An arginine on one of the target's helices stands out in this site, a positive charge with aspartate and glutamate close by and a strand and loop alongside. The target is a STAS/SEC14 domain-containing protein from Gammaproteobacteria, possibly a single domain of it, and the binder is an antibody Fv. All structures and effects on binding here are computed estimates, and none has been measured.

Target sequence: MQTLEGESMFTVKQVGDNRLEVHLIGSVNRSEMDTALDVLIRASETMEQGTMLYIVKDFAVPELPALVSEIAKIPALLRAMHSFERIAVVADEAWVRKVSEIKGALMPSLEIKAFTPAEVEIAEQWLDALPIAS

Starting binder: VH: EVQLVESGGGLVQPGKSLKLSCEASGFKRKGGNKHWVRQAPGRGLESVAYISKDGSTKKYADAVKGRFTVSRDNAKNLLFLQMNILKSEDTAMYYCARPQGLKMYWGQGTMVTVSS VL: DIQMTQSPSSLPASLGDRVTINCQASQDIGVNLNWYQQKPGKAPKLLIYYAIYLADGVPSRFSGSGSGRDSSFTISSLESEDIGSYYCQQFKSLLPTFGPGTKLEIK

The predicted pose of the binder on its target:
């Protein structure tokens, strides 16, 4: 019996050498947000030419303490983006529009692209298409 | 794939010197923070030295301070451990290790035996 | 320096047992903790990173928990291939430190 439905989580997982998979599912409390952001920041410090698959599902407005934790970590998160060349965001249509508003404003060398849940395999193919520098 | 390969181990007499090397391959960047970790026969793991990716920061275990020097050549993707004034308690398998993201990569180790 | 301790130092167990190994740090390390398995004559193998995340290719019977000063590592149902030594390692400091290890043996 699968019990994955209805769970709330914010997790960071590494797949292979250069891919992080981040899941943001449901509403996230302060402890979950703080842990996952710290892991993401720390992993990014040693990541090389990384890619990220960021999956957003059933997102609810974060608890106020979780929002405060996120704000305090913004400078470190911006530095962490230097370790990535592509970020694919899999989310509903409203989130796709929000992602489109922020791409390119932070780092010209970083590509951020949004995909619907039906397009997850296309997102993965786009991340895998990144050429390896010799 | 990514690899770390240590070399330079062997049998040496107390008071002598030995230089270990670690060659990294398959990594997208030639840098990276790096570590030397050792394990004496039948004993646990012990961190020996750390060097930052640009070489600007180095740290050593107390047991080796003043005797061991870590260095790197990023153009050749090499890590070194210069071991001076070797003692019998330095007898161990020496591993190099490199963090990358959530992972830590390890070499296979090179054996150093310090014996009369 | 951050000192690490582990308990127990030796753990005889039977196949199918639930096994728990504990690790304590001398100060708060948050989630900056790894768990390694080591077979005789082999390099350490990373099992758990950041206290709770399972490394690639590691069976789901392995898990980790805890943060701060106290962490634990669990094998839900011991298999014969799980024999070996287990180490926690803090990496909050630039020079990480390892726990003394736990030898896991079949009774």
């Amino acid at each position: 019996m699968q019990t994955l439905e209805g769970e709330s989580m914010f997790t960071v997982k590494q797949v292979g050498d250069n891919r992080l998979e981040v899941h943001l599912i449901g509403s996230v409390n302060r402890s979950e947000m703080d842990t996952a952001l710290d892991v993401l920041i720390r992993a990014s410090e040693t990541m090389e030419q990384g890619t990220m698959l960021y999956i957003v599902k059933d997102f609810a407005v974060p608890e106020l303490p979780a929002l405060v934790s996120e704000i305090a970590k913004i400078p470190a998160l911006l530095r962490a983006m230097h370790s990535f060349e592509r970020i694919a965001v899999v989310a509903d249509e409203a989130w796709v529009r929000k992602v489109s508003e922020i791409k390119g404003a932070l780092m010209p060398s970083l590509e951020i692209k949004a995909f619907t849940p039906a397009e997850v395999e296309i997102a993965e193919q786009w991340l895998d298409a990144l050429p390896i520098a010799s | 794939e990514v690899q770390l390969v240590e070399s330079g181990g062997g049998l040496v007499q107390p008071g002598k010197s030995l230089k270990l090397s670690c060659e990294a391959s398959g990594f997208k960047r030639k840098g990276g923070n790096k570590h030397w970790v050792r394990q004496a026969p039948g004993r646990g793991l012990e961190s020996v030295a750390y060097i930052s990716k640009d070489g600007s920061t180095k740290k050593y275990a107390d047991a080796v301070k003043g005797r061991f020097t870590v260095s790197r050549d990023n153009a050749k993707n090499l890590l070194f451990l210069q071991m001076n004034i070797l003692k019998s308690e330095d007898t161990a398998m020496y591993y190099c290790a490199r963090p990358q993201g959530l992972k830590m990569y390890w070499g296979q180790g090179t054996m150093v035996t310090v014996s009369s | 320096d951050i000192q690490m301790t582990q308990s127990p130092s030796s753990l005889p167990a039977s196949l199918g047992d639930r096994v728990t190994i504990n690790c304590q740090a001398s100060q708060d390390i948050g989630v900056n903790l790894n768990w390694y398995q080591q077979k005789p004559g082999k390099a350490p193998k990373l099992l758990i990173y950041y206290a709770i995340y399972l490394a690639d290719g590691v069976p789901s019977r392995f898990s980790g928990s805890g943060s701060g000063r106290d962490s634990s590592f669990t094998i839900s149902s011991l298999e014969s291939e799980d024999i070996g030594s287990y180490y926690c390692q803090q990496f909050k400091s630039l020079l990480p430190t390892f726990g003394p290890g736990t030898k896991l043996e079949i009774k």

Numbering is sequential along each chain, and residues marked heavy or light belong to the binder. Each variant is built on the current lead and compared with it, beginning with the starting binder.

Does heavy P99A/Y105V with light Y49G weaken the interaction?

Result: Yes, the predicted interaction is far weaker. In the lead's CDR-H3, heavy P99 rests against target T46 and heavy Y105 hydrogen-bonds to target D17, while light Y49, in the framework, grazes target K13 and Q14. The variant cannot be placed reliably. Losing proline's rigidity or the tyrosines' reach could be responsible.

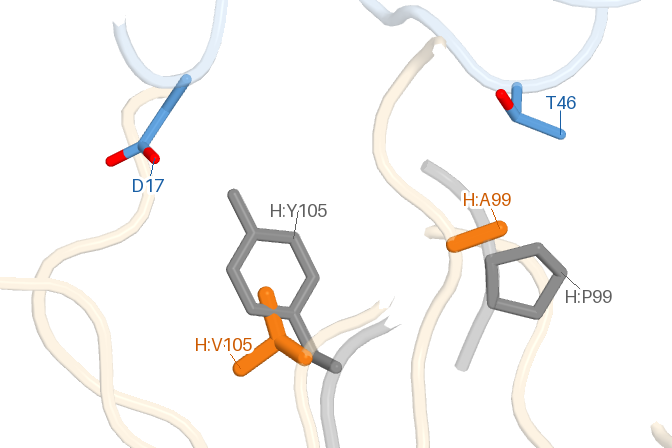
Heavy P99A/Y105V by target D17 and T46, with old side chains gray, new ones orange and target residues blue. Here and below, any dashes link polar atoms that lie close in one sampled model; the discussion ignores those that don't recur across predictions.

After heavy P99F/Q100E/K103I, how well does the binder bind?

Result: Probably far less well, and no dependable pose emerges. In the lead, heavy Q100 hydrogen-bonds to target N18 and the D17 backbone, and heavy K103 lies along target Q14 and bonds to the G16 backbone. Glutamate and isoleucine side chains cannot donate such bonds, and phenylalanine may crowd target T46.

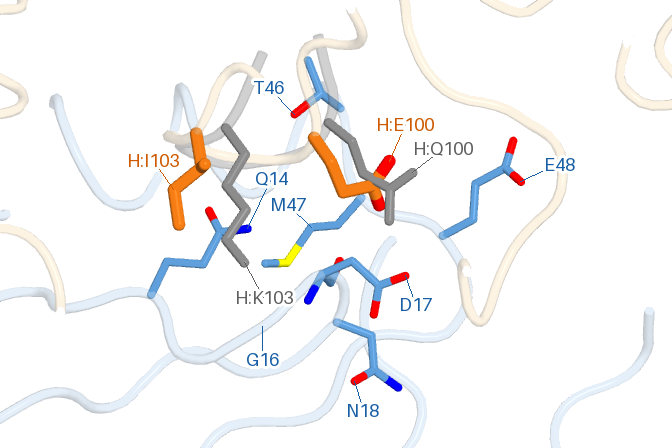
Heavy Q100E/K103I with target Q14, G16, D17 and N18.

Does heavy L102E with light N32G/Y49N weaken or strengthen binding?

Result: It weakens predicted binding sharply, leaving the pose uncertain. Heavy L102 normally nestles between the target's strand (V12, K13, Q14) and helix (A43), where a charge is plausibly costly to bury. Glycine also removes the hydrogen bond from light N32, in CDR-L1, to the helix arginine, target R42.

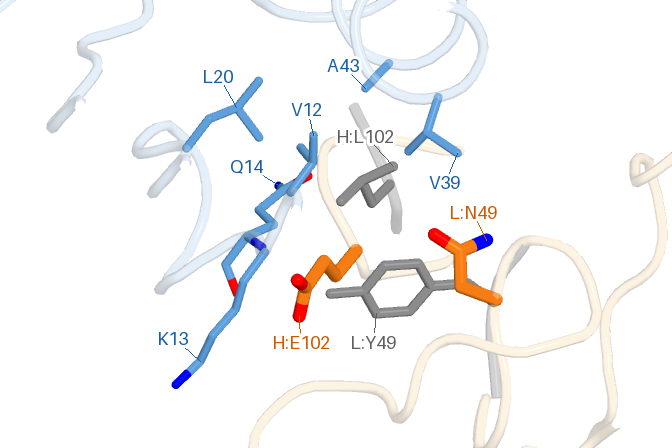
Heavy L102E and light Y49N, laid onto the earlier pose, with target V12, K13, Q14 and A43.

Is heavy R98Y with light Y50Q likely to improve, impair or maintain binding?

Result: It likely maintains binding, and the lead stays. Heavy Y98 gives up the arginine's salt bridge with target E48. Light Q50, in CDR-L2, still touches target V39 but no longer R42. Heavy-chain contacts with target N18 and V12 also fade, so these interactions appear dispensable in this pose.

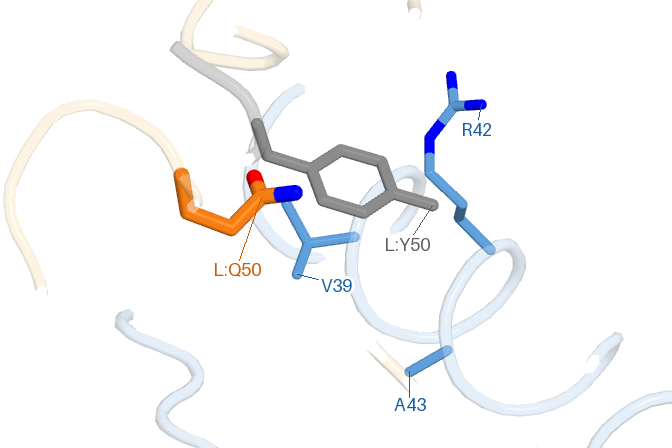
Light Y50Q with target V39, R42 and A43.

Does heavy R29K/G101P with light N32K weaken the interaction?

Result: Yes, greatly in the prediction, which finds no settled pose. The lead's heavy G101 hydrogen-bonds through its backbone to target T46. Proline has no backbone NH and restricts the loop's shape, making it a plausible culprit. However, the variant also alters heavy R29, which lies against target E48, and light N32, the partner of target R42.

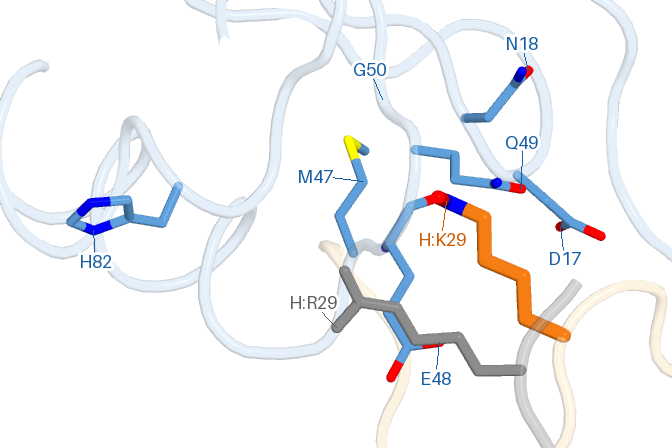
Heavy R29K with target M47, E48 and Q49.

How well does the binder bind after light V31T/Y49D/Y53W?

Result: Probably much less well, with no trustworthy placement. In the lead, light Y53 leans on target V39, light V31 brushes target T35 and V39, and light Y49 only skims the strand. Such modest contacts do not readily explain so large a drop.

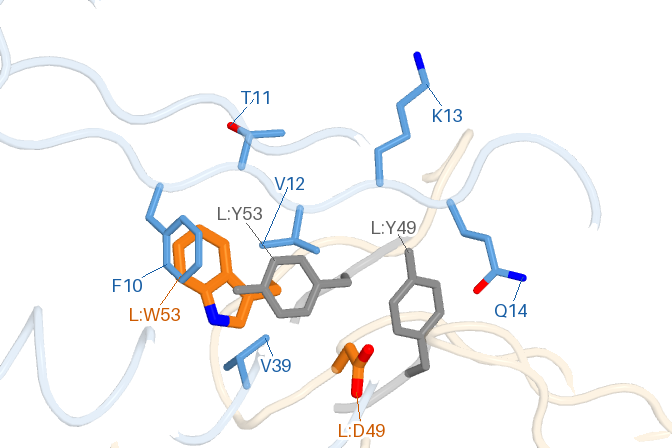
Light Y49D/Y53W with target K13, Q14 and V39.

Does heavy Q100E with light N32D strengthen or weaken binding?

Result: It is expected to weaken binding severely, and the pose is unresolved. Both substitutions turn a hydrogen-bonding amide into an acid. Light D32 might pair with target R42, but target E45 is nearby, and heavy E100 would face target D17. Repulsion at either place is a reasonable guess.

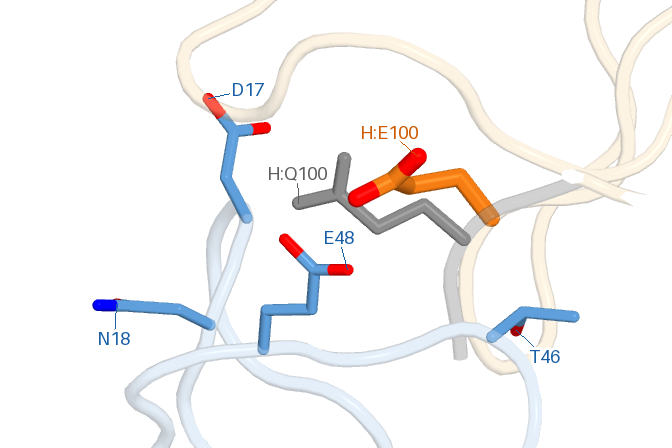
Heavy Q100E with target D17, N18, T46 and E48.

Should heavy Q100D/K103N/M104E improve, impair or maintain binding?

Result: It likely impairs binding heavily, and the model cannot settle on a pose. Heavy M104 has no lasting target contact, but heavy Q100 and K103 both bond to the backbone of the target's G16–D17 loop. Adding acids and removing a lysine makes CDR-H3 much more negative, which probably suits this acidic surface poorly.

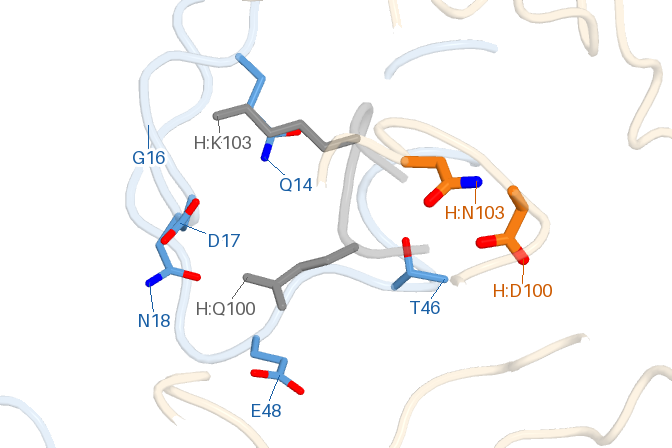
Heavy Q100D/K103N, laid onto the earlier pose, with target Q14, G16, D17 and N18.

Does light N32R/F91D weaken the interaction?

Result: No, the predicted interaction tightens greatly, and this variant becomes the current lead. Light F91, in CDR-L3, previously lay against target R42 and bonded to it through the backbone; D91 forms a salt bridge with it. Light R32 trades asparagine's hydrogen bond to target R42 for a salt bridge with target E45, despite sitting near R42's like charge.

The pose shifts too. Heavy F27 and K28 gain contact with target D17, while heavy L102 leaves target V12 and K13, and heavy Q100 releases target N18. Matching the helix's opposite charges plausibly drives the gain, though neither substitution is tested alone.

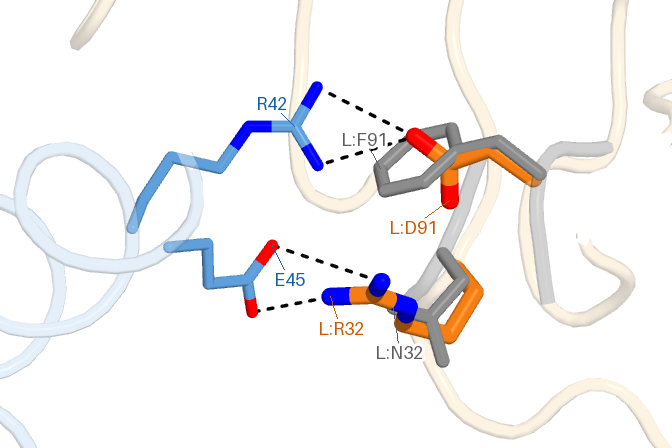
Light N32R/F91D with target R42 and E45, the old binder laid onto the new pose.

After heavy L102I/Y105I with light Y53T, how well does the binder bind?

Result: Probably far less well, without a reliable pose. In the new lead, heavy L102 fits among target Q14, V39, R42 and A43, and isoleucine's different branching may spoil that fit. Threonine is probably too short to replace light Y53, which covers target T35 and hydrogen-bonds to D38. Heavy Y105 has only a glancing contact to lose.

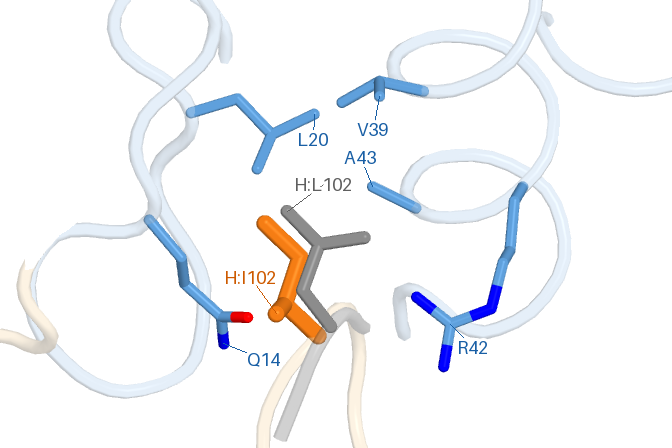
Heavy L102I with target Q14, V39, R42 and A43.

Does heavy P99D/Q100E weaken or strengthen binding?

Result: It weakens modelled binding markedly, and no clear pose remains. The lead's heavy P99 still meets target T46, and heavy Q100 lies against target D17 and bonds to its backbone. Every variant with an acid at heavy 100 has fared badly, consistent with repulsion or a lost hydrogen-bond donor, although each carries other substitutions.

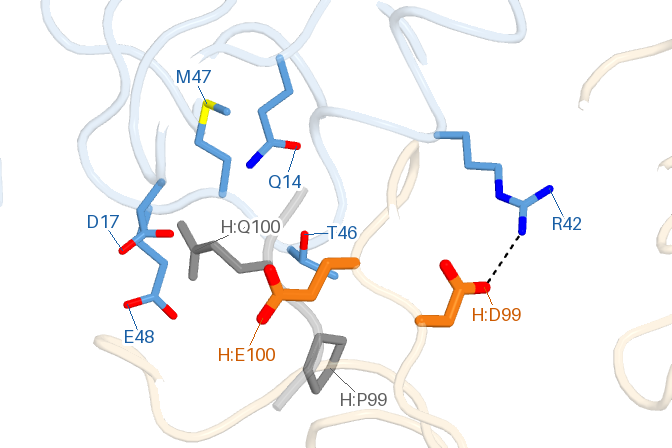
Heavy P99D/Q100E with target Q14, D17 and T46.

Would heavy G31D with light Y49L improve, impair or maintain binding?

Result: It likely impairs binding substantially. Light Y49 presses against target R42 in the lead, whereas leucine hardly reaches it. Heavy D31, like the glycine, just brushes target E48, but brings a like charge. Heavy F27 and K28 also lose hold of target D17. Either the missing ring or the added acid could explain the decline.

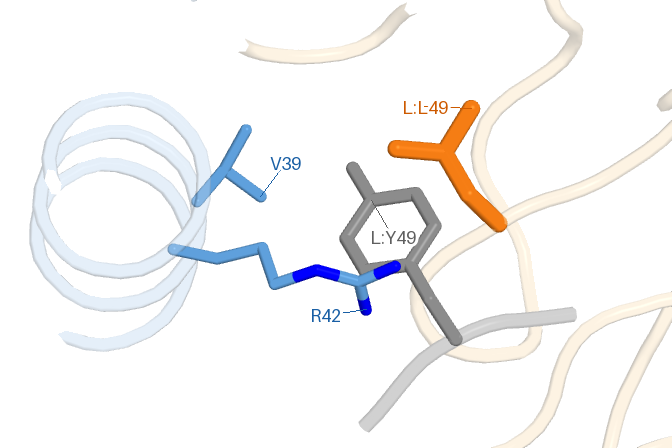
Light Y49L with target V39 and R42.

Does heavy K103R with light V31N/Y50W weaken the interaction?

Result: No, it is predicted to tighten, and all three substitutions enter the current lead. Heavy K103 merely lay against target Q14; arginine contacts both Q14 and G16 and hydrogen-bonds to their backbones. Light W50 loses tyrosine's bond to target E45 but spreads across target D38 and R42. Light 31 has no persistent contact either way, and light N34 loses a bond to target R42. Arginine's extra donors and tryptophan's broader ring may outweigh these losses, but their shares cannot be separated.

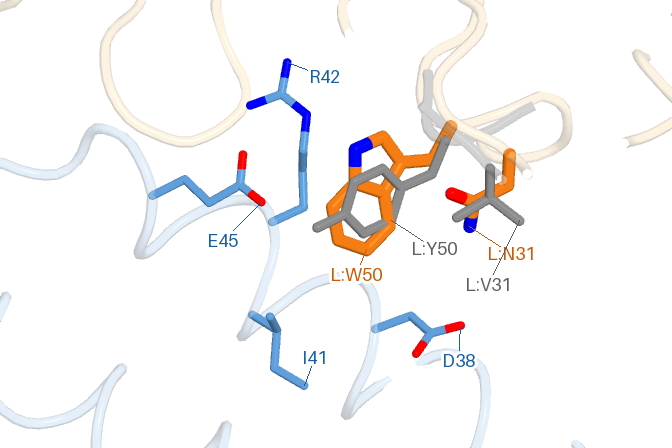
Light V31N/Y50W with target D38, R42 and E45.

With heavy N33D and light W50F/D56Q, how well does the binder bind?

Result: Probably about as well as before, so the lead stays. Light F50 keeps target R42 but loses D38, and heavy D33 drops a faint contact with target T46. Light Q56, replacing an aspartate that scarcely touched target Q14, now meets K13 and Q14 and bonds to the Q14 backbone. Light N34 regains its bond to target R42. Gains and losses may simply cancel.

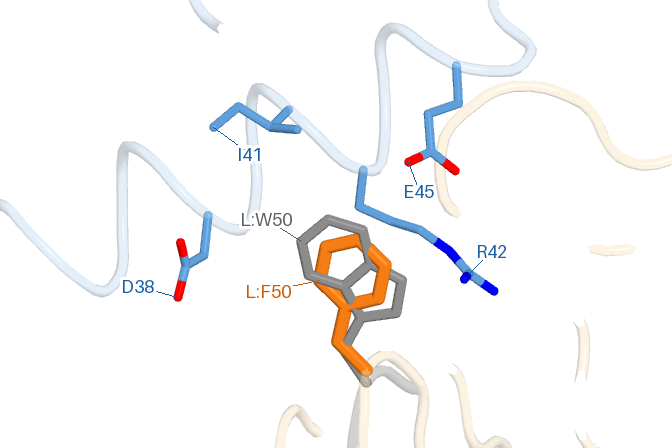
Light W50F with target D38, I41, R42 and E45.

The best design overall carries heavy K103R and light V31N/N32R/Y50W/F91D. It has a confidently modelled interface and is predicted to bind far better than the starting binder.

Final binder: VH: EVQLVESGGGLVQPGKSLKLSCEASGFKRKGGNKHWVRQAPGRGLESVAYISKDGSTKKYADAVKGRFTVSRDNAKNLLFLQMNILKSEDTAMYYCARPQGLRMYWGQGTMVTVSS VL: DIQMTQSPSSLPASLGDRVTINCQASQDIGNRLNWYQQKPGKAPKLLIYWAIYLADGVPSRFSGSGSGRDSSFTISSLESEDIGSYYCQQDKSLLPTFGPGTKLEIK

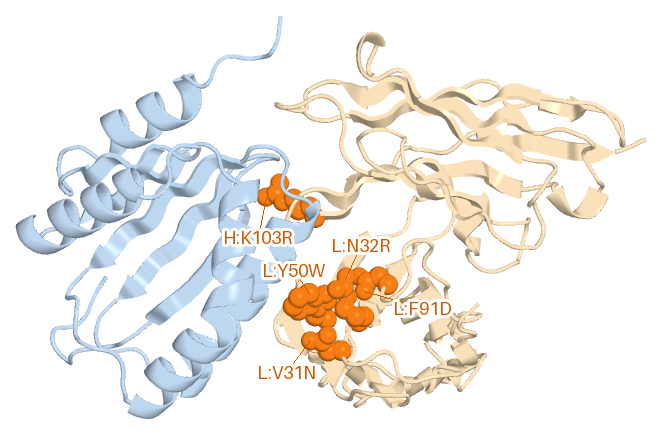
The final complex, target pale blue and binder pale orange, with side chains that differ from the start as orange spheres.

Along the target's helix, the predictions favor aromatic rings at light 49, 50 and 53, covering target R42, D38 and V39, and an arginine at light 32 facing target E45. That arginine arrives together with light D91, whose salt bridge to target R42 is not evident in the final model.

In CDR-H3, they favor keeping heavy P99 and G101 against target T46, and leucine at heavy 102 beside target V39 and A43. The backbone from target Q14 to D17 suits hydrogen-bond donors such as heavy Q100 and R103, with heavy F27, K28 and Y105 around D17. Heavy R29 and K53 supply positive partners for target E85 and E48.

The predictions argue against acids in CDR-H3, proline at heavy 101 and smaller side chains at light 49, though each of these warnings rests on substitutions made in combination.